The target is a bacterial DUF4176 domain-containing protein.

Target sequence: MKEVYFPELSDKIVLIYLSNRTSEETVVLENASFQIQGDKTFLVGRIAEGTTPNDWASGVSTAISWDSIEQYLVFDSLQEYMDRIARSYTGENFN

Starting nanobody, numbered sequentially along the chain: QVQLQESGGGLVQAGGSLRLSCAASGSISGIVAMDWDRQAPGKQRELVATILSGGSTNYADSVKGRFTISRDNAKNTVYLQMNSLKPEDTAVYYCNALKLKGPIPVRRYWGQGTQVTVSS

In silico complex, binder last:
Amino acid sequence: MKEVYFPELSDKIVLIYLSNRTSEETVVLENASFQIQGDKTFLVGRIAEGTTPNDWASGVSTAISWDSIEQYLVFDSLQEYMDRIARSYTGENFN
Amino acid sequence: QVQLQESGGGLVQAGGSLRLSCAASGSISGIVAMDWDRQAPGKQRELVATILSGGSTNYADSVKGRFTISRDNAKNTVYLQMNSLKPEDTAVYYCNALKLKGPIPVRRYWGQGTQVTVSS
């Protein structure tokens, strides 16, 4: 019997690029996990704080269809995510 | 939506010290970095120091070893400790914040500046 494997993402920050969308149409999740709802697989989680315009969706629970995901990137923390964004605009020589 | 208020500028003799403060208020979630920049009369604005939300710092070569940027997260305040000041450090010092406006897009918000004058 073959087991279905889902990576453990609940303690990670996940940046998701959606299929058939521009690279500007992305979602940042915290507390993410894979769930089967009906016969479909979803990546469920909460919108990460500070990653929406005027913080309109911080902490909101959401589910993104697996079939809608083109790519996802995994970060160890929101702090790492934010630091990587900042370095792309400010430079590389930090300590 | 982010308000930045600088303080701590003034007149100081060469070799002296000053500590600048920048208090952030309003919509501060999503700030990924805070910087101090300066602009002397007749010169372009230049980056002086940066602190990332994770605490990492970077400095312009002209101030390394003399200036220290730090953050007090409880007060949402960033500091610039300026030691061994030189007349060449005379400028208006500006605080700015780099803030997320979505998952990836960013925008900068600027304070109004505080004058630092170093006399010889």
């Amino acid at each position: 019997m073959k087991e279905v494997y889902f990576p453990e993402l609940s303690d990670k920050i996940v940046l998701i690029y959606l299929s058939n969308r521009t690279s500007e149409e992305t979602v940042v999740l915290e507390n993410a996990s894979f769930q089967i709802q009906g016969d479909k697989t979803f990546l469920v989680g909460r919108i990460a704080e500070g990653t929406t315009p005027n913080d309109w969706a911080s902490g909101v629970s959401t589910a993104i269809s697996w079939d809608s995901i083109e790519q996802y990137l995994v970060f160890d923390s929101l702090q790492e995510y934010m630091d990587r964004i900042a370095r792309s605009y400010t430079g590389e020589n930090f300590n | 939506q982010v308000q930045l208020q600088e303080s701590g500028g003034g007149l100081v003799q060469a070799g002296g010290s000053l500590r600048l403060s920048c208090a952030a208020s309003g919509s501060i979630s999503g700030i990924v970095a805070m910087d101090w920049d300066r602009q002397a009369p007749g010169k372009q604005r230049e980056l002086v120091a940066t602190i990332l939300s994770g605490g990492s710092t970077n400095y312009a070569d002209s101030v390394k070893g003399r200036f220290t940027i730090s953050r007090d997260n409880a007060k949402n305040t960033v500091y610039l400790q300026m030691n061994s000041l030189k007349p060449e450090d005379t400028a208006v010092y500006y605080c700015n914040a780099l803030k997320l406006k979505g998952p990836i897009p960013v925008r900068r918000y600027w304070g109004q500046g505080t004058q630092v004058t170093v006399s010889s």

Nothing here is measured; all structures and effects on binding are predicted.

## Design 1: N58->H and P103->Y

The starting nanobody is our first reference. Its N58, in CDR2, rests against target N93 and F94. Its P103, in CDR3, lies on the target's strand residues T26 and V28 and makes a backbone hydrogen bond to Y81. If both mutations were made, binding would probably be severely compromised.

The variant has no reliable placement on the target, so contacts cannot tell us which mutation is responsible.

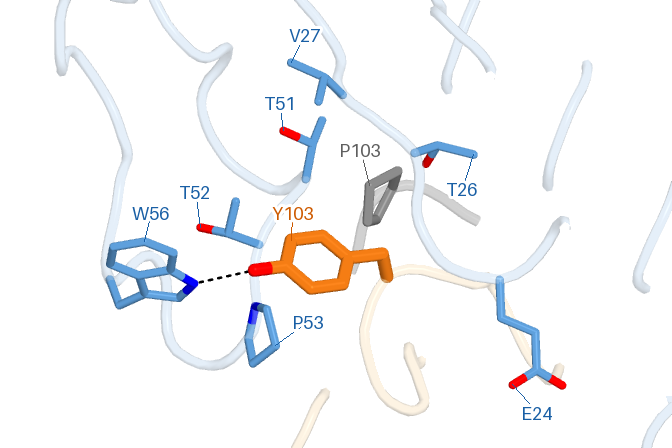
P103->Y near target T26, V27 and T51, with the old side chain gray, the new one orange and target residues blue. In every panel, a dashed line is a polar contact in that particular model; the description keeps to bonds found in a majority of the models.

## Design 2: L52->I, S53->G and L100->E

In CDR2, L52 touches target D83 and R87, and S53 hydrogen-bonds to D83. In CDR3, L100 sits among target G50, T51, M82 and I85. The predicted binding outlook is strongly negative.

No convincing complex emerges. Burying a charged glutamate beside methionine and isoleucine is plausibly costly, although the CDR2 mutations may contribute.

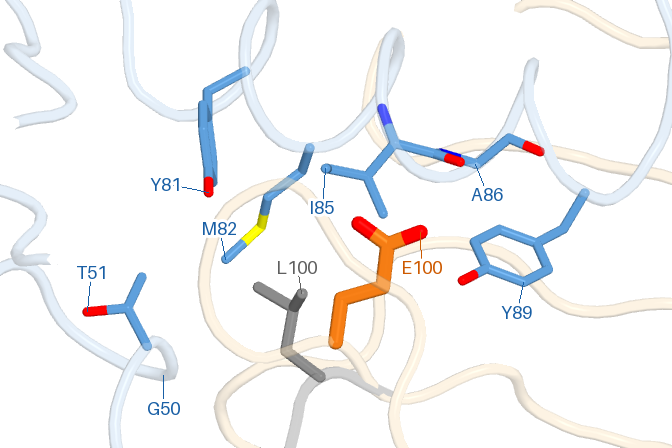
L100->E, overlaid on the reference pose, among target G50, T51, M82 and I85.

## Design 3: L100->Y and P103->V

Both positions are in CDR3: L100 meets target G50, T51, M82 and I85, while P103 meets target T26, V28 and Y81. Following these mutations, the complex shows greatly impaired predicted binding.

Its geometry is again uncertain. Tyrosine may be too bulky, or the loop may need proline's rigidity.

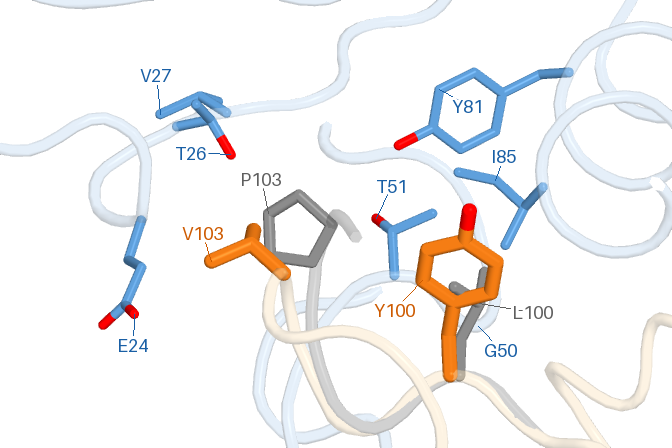
L100->Y and P103->V, overlaid on the reference pose, near target T26, T51, Y81 and I85.

## Design 4: A33->P, N58->E and G102->A

A33 in CDR1 grazes target A86, binder N58 touches target N93 and F94, and G102 in CDR3 skims the target's G50–P53 loop. With these mutations, binding would be expected to suffer badly.

There is no dependable structure to inspect. Introducing proline and removing glycine both restrict the backbone, so altered loop shape is one possible cause.

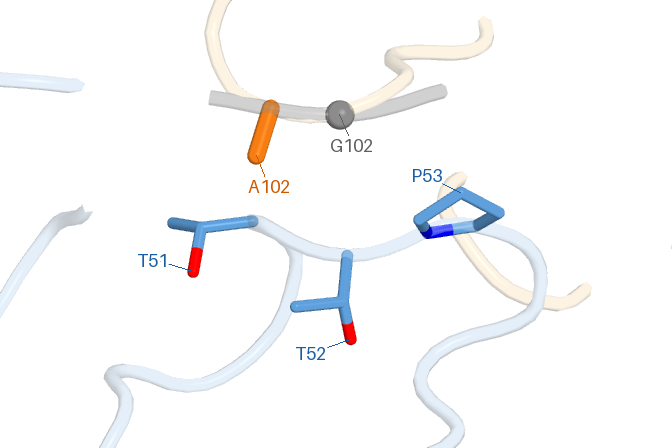
G102->A beside target T51, T52 and P53.

## Design 5: G54->S and N58->D

In CDR2, G54 makes a backbone hydrogen bond to D83 on a target helix, and N58 lies against target N93 and F94. The predicted outlook for binding is positive, and this design becomes the reference.

Binder S54 keeps the backbone bond and adds a side-chain bond to target D83. Binder D58 has no lasting contact, and the binder's T50, L52 and S56 all release target F94. A hydroxyl is a good partner for a carboxylate, making serine the likelier contributor, though neither mutation is tested alone.

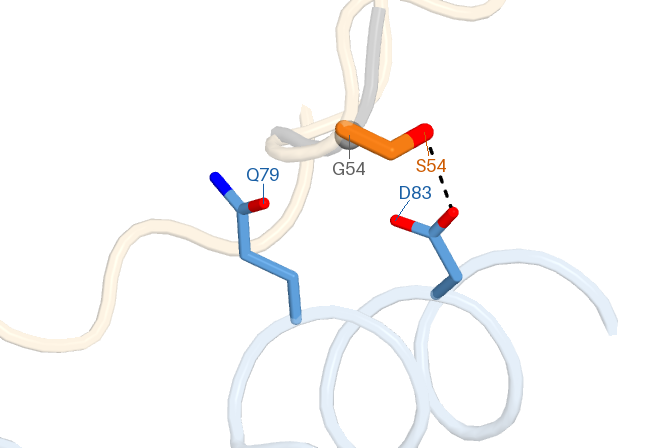
G54->S beside target Q79 and D83.

## Design 6: V32->T and L52->I

V32 in CDR1 rests on target M82 and A86, and binder L52 on target D83 and R87. After these mutations, modelled binding is far weaker.

The nanobody cannot be placed with confidence. Both changes look conservative, but threonine brings a hydroxyl to a nonpolar patch, and isoleucine branches closer to the backbone. Either could spoil the fit against the helix.

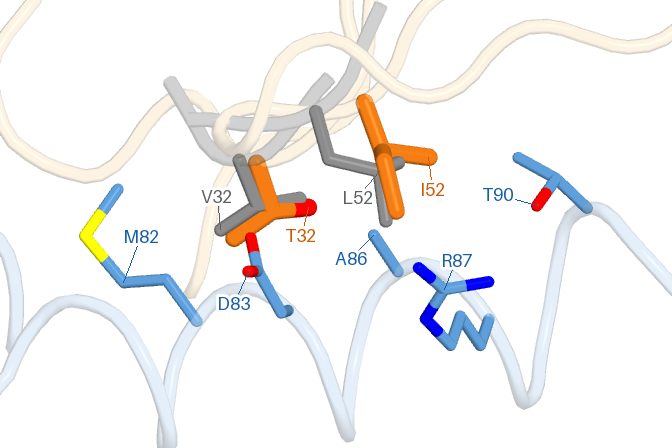
V32->T and L52->I near target M82, D83, A86 and R87.

## Design 7: S53->Y, Y59->L and P105->T

Binder S53 hydrogen-bonds to target D83 and, through its backbone, to Q79. Y59 in CDR2 and P105 in CDR3 have no persistent target partners. With these mutations, predicted binding improves, and all three pass into the reference.

Binder Y53 lies across target L78, Q79 and M82, with its backbone bonded to D83. Binder L59 remains uninvolved, and T105 only brushes target Y89. The ring's broad contact with the helix may explain the gain, but CDR3 also shifts: L98 gains target A86, and L100 exchanges target M82 for T51 and Y81.

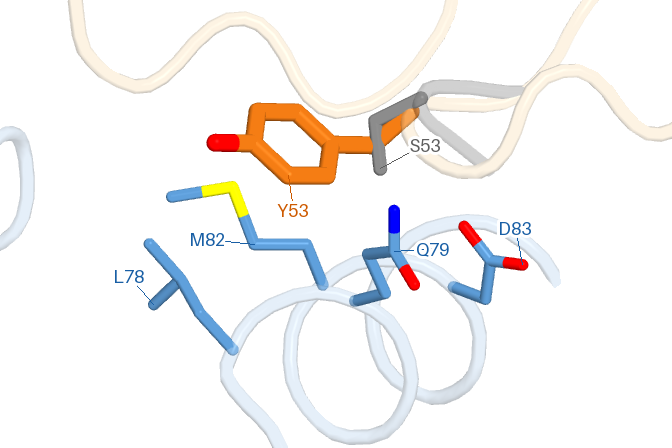
S53->Y with target L78, Q79, M82 and D83.

## Design 8: G30->S and I104->P

G30 in CDR1 lightly touches target G50 and M82. I104 in CDR3 covers the target's strand residues L15 and Y17 and makes a backbone bond to Y89. The computed binding outlook is sharply negative.

Binder S30 meets target G50. Binder P104 keeps the backbone bond but loses both strand contacts, while neighboring P103 leaves target V28 and picks up L15. Proline may be too short here, or may bend the loop unfavorably.

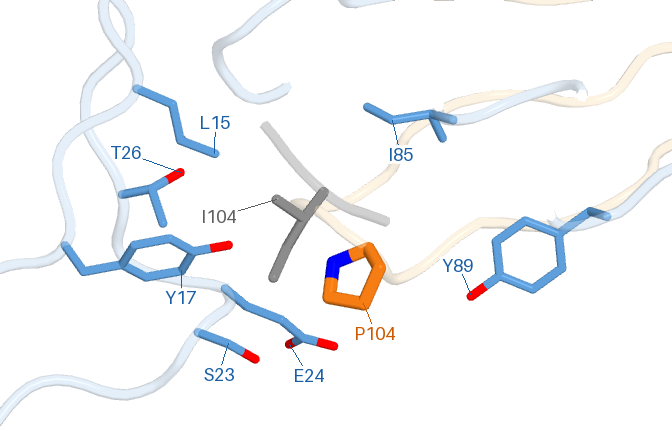
I104->P near target L15, Y17 and Y89.

## Design 9: G30->L and L52->R

Binder G30 grazes target G50 and M82, while binder L52 lies on target D83 and R87. Following these mutations, predicted binding is essentially unchanged, and the reference stays.

Binder L30 reaches target E49 and M82. Binder R52 adds target A86 but puts its positive charge near target R87, and binder S29 loses target E49 and D55. Gains and costs may roughly cancel.

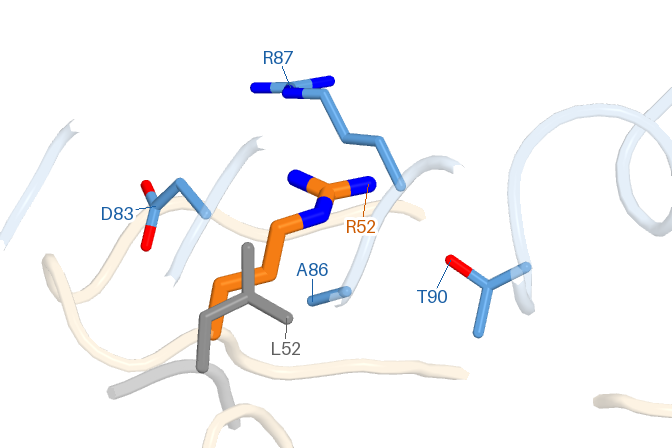
L52->R beside target D83, A86 and R87.

## Design 10: A33->F and V106->L

Binder A33 just reaches target A86, and V106 in CDR3 leans on target Y89. If both were enlarged, binding would be expected to fall steeply.

Binder F33 presses on target A86, and L106 touches target I85 and Y89. However, two backbone hydrogen bonds disappear: binder Y53 to target D83, and binder I104 to target Y89. The extra bulk may push the loops out of alignment.

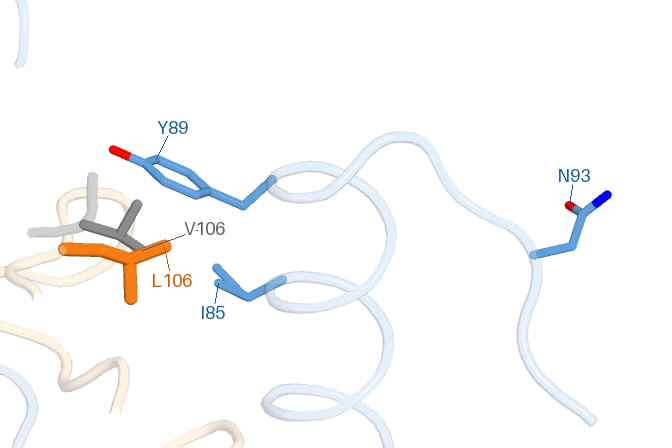
V106->L near target I85, Y89 and N93.

## Design 11: S54->T and I104->V

Binder S54 touches target Q79 and bonds to D83 through both backbone and side chain. Binder I104 covers target L15 and Y17. The predicted binding outlook is negative.

Binder T54 still touches target D83, but its hydrogen bonds are gone, as is that of neighboring Y53. Binder V104 keeps target L15 and loses Y17. Threonine's extra methyl may disrupt the bonding around target D83, though the two mutations' effects cannot be separated.

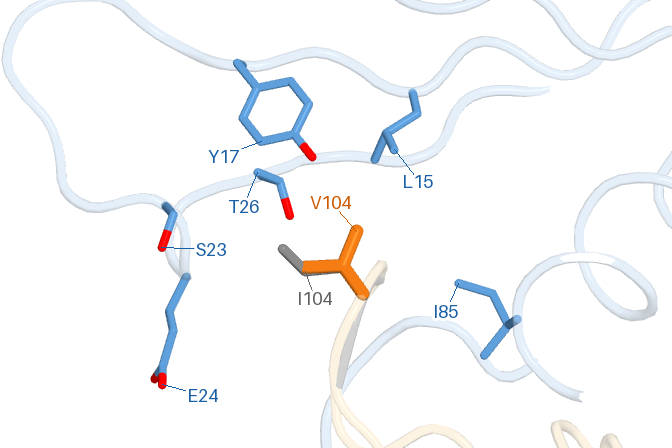
I104->V near target L15, Y17 and T26.

## Design 12: V32->W, Y53->K and L98->E

All three binder residues face the target helix: V32 at M82 and A86, Y53 at L78, Q79 and M82, and CDR3's L98 at A86. Following these mutations, the complex shows severely impaired predicted binding.

No trustworthy arrangement is found. Tryptophan may crowd the helix, and charged side chains probably suit this largely nonpolar surface poorly.

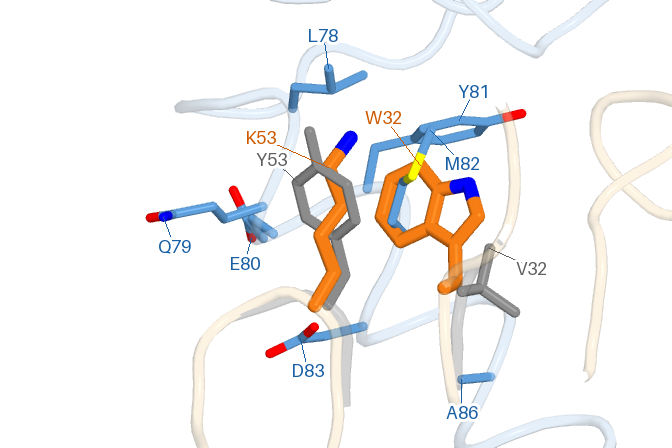
V32->W and Y53->K, overlaid on the reference pose, near target L78, Q79, M82 and A86.

## Design 13: S29->I and G102->T

S29 in CDR1 touches E49 and hydrogen-bonds to D55 in a target loop. Binder G102 brushes target T51 and Y81. With both mutations, binding is expected to improve, and this design becomes the reference.

Binder I29 lies against target E49 and D55 without the hydrogen bond, while T102 only grazes target E24. These contacts do not clearly explain the gain; replacing glycine might steady CDR3.

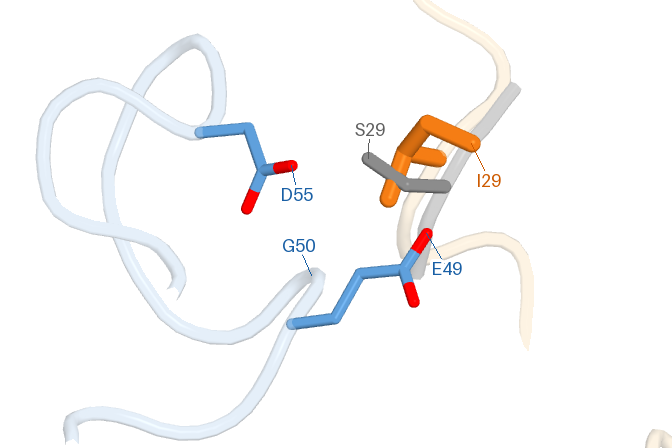
S29->I beside target E49, G50 and D55.

## Design 14: I29->S and I104->T

Binder I29 contacts target E49 and D55, and binder I104 now spans target L15, Y17 and T26. The predicted binding outlook is about neutral, so the reference stays.

Binder S29 hydrogen-bonds to target D55 and the G50 backbone. Binder T104 retains target L15 and the backbone bond to Y89. Either the new bonds offset the lost packing, or neither isoleucine is essential.

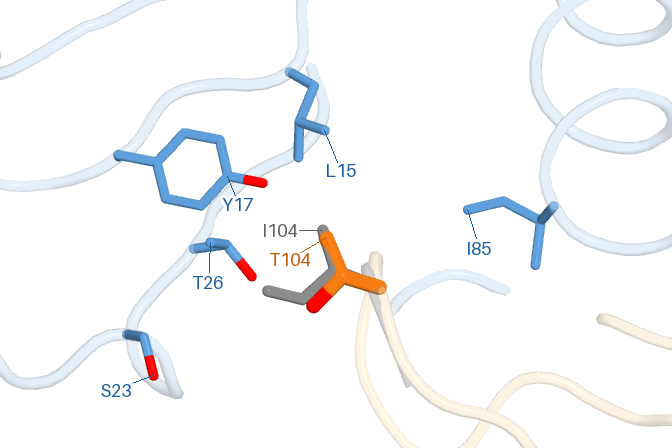
I104->T near target L15, Y17 and T26.

## Design 15: P103->M and R108->K

In CDR3, P103 sits on target T26 and V28, and R108 hydrogen-bonds to the backbone of target Y89. After these mutations, computed binding is much poorer.

Binder M103 adds target L15 and T51, but I104 loses target L15, and K108 holds no stable contact. Methionine may displace its neighbor, and lysine, despite keeping the charge, may lack arginine's reach and bonding geometry.

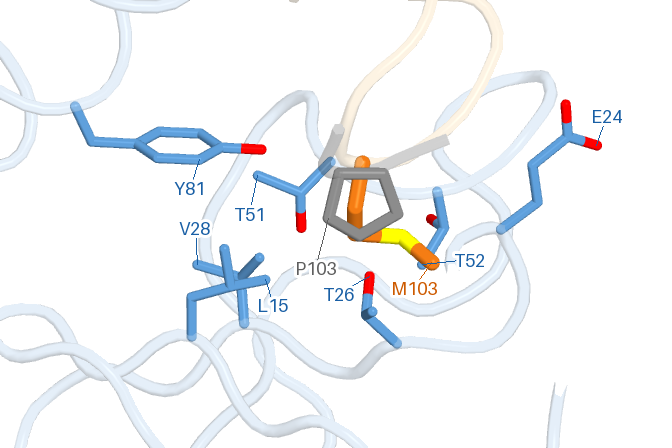
P103->M among target L15, T26, V28 and T51.

## Design 16: V32->A and I104->F

Binder V32 touches target M82 and A86, and binder I104 touches target L15, Y17 and T26. If these mutations were made, predicted binding would be compromised.

Binder A32 no longer reaches target A86, and F104 trades target L15 for S23. Alanine may leave a gap, while the ring may fit poorly where isoleucine sits.

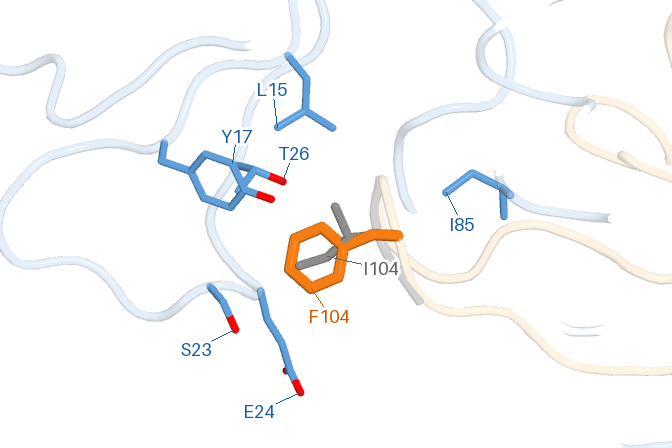
I104->F near target L15, Y17, S23 and T26.

## Design 17: P103->I and R108->V

Binder P103 rests on target T26 and V28, and binder R108 bonds to the target's Y89 backbone. The modelled binding outlook is strongly negative.

Binder I103 adds target L15, while I104 loses target L15 and Y17. Binder V108 touches target Y89, but its side chain cannot hydrogen-bond. As in design 15, the cost could come from losing proline, arginine or both.

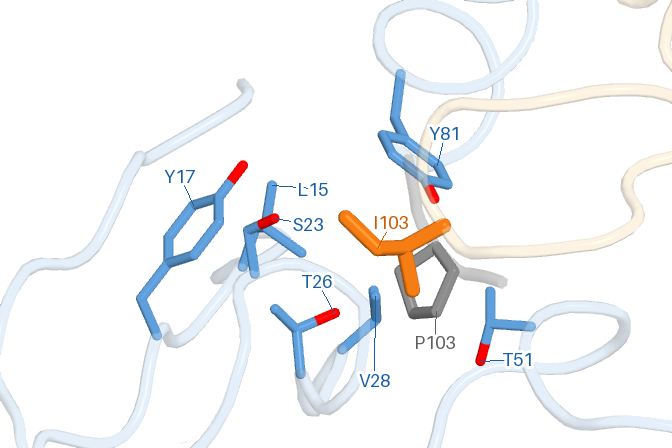
P103->I among target L15, T26, V28 and Y81.

## What this target wants

Design 13 is the best overall, with a confidently modelled interface and far better predicted binding than the start. It carries S29->I, S53->Y, G54->S, N58->D, Y59->L, G102->T and P105->T.

Final sequence: QVQLQESGGGLVQAGGSLRLSCAASGSIIGIVAMDWDRQAPGKQRELVATILYSGSTDLADSVKGRFTISRDNAKNTVYLQMNSLKPEDTAVYYCNALKLKTPITVRRYWGQGTQVTVSS

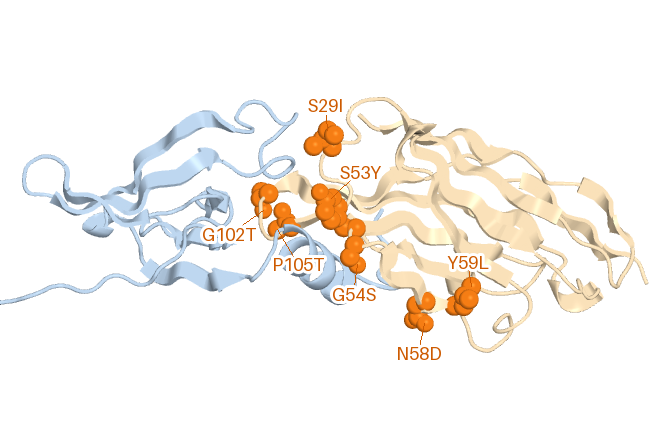
The whole final complex, with the target pale blue, the binder pale orange and side chains that differ from the start as orange spheres.

Because mutations always arrive together, preferences at single positions are inferences. Along the target's L78–Y89 helix, the predictions favor medium-sized nonpolar binder residues at V32, L98, L100 and V106, a ring at Y53, and a small hydroxyl at S54 to bond with target D83. Leucine suits binder position 52, though arginine is tolerated alongside G30->L.

At the target's strands, they favor binder P103 and a residue at 104 that reaches target L15, such as isoleucine. Binder R108 and the backbone at 104 supply hydrogen bonds to target Y89. Binder position 29 appears to accept isoleucine or serine, and contact with target F94 seems dispensable.

The predictions argue against acidic residues at binder positions 98 and 100, added bulk at 33 and 106 together, proline at 104, and replacing V32, P103 or R108. Extra contacts seldom help when they cost the hydrogen bonds to target D83 or Y89.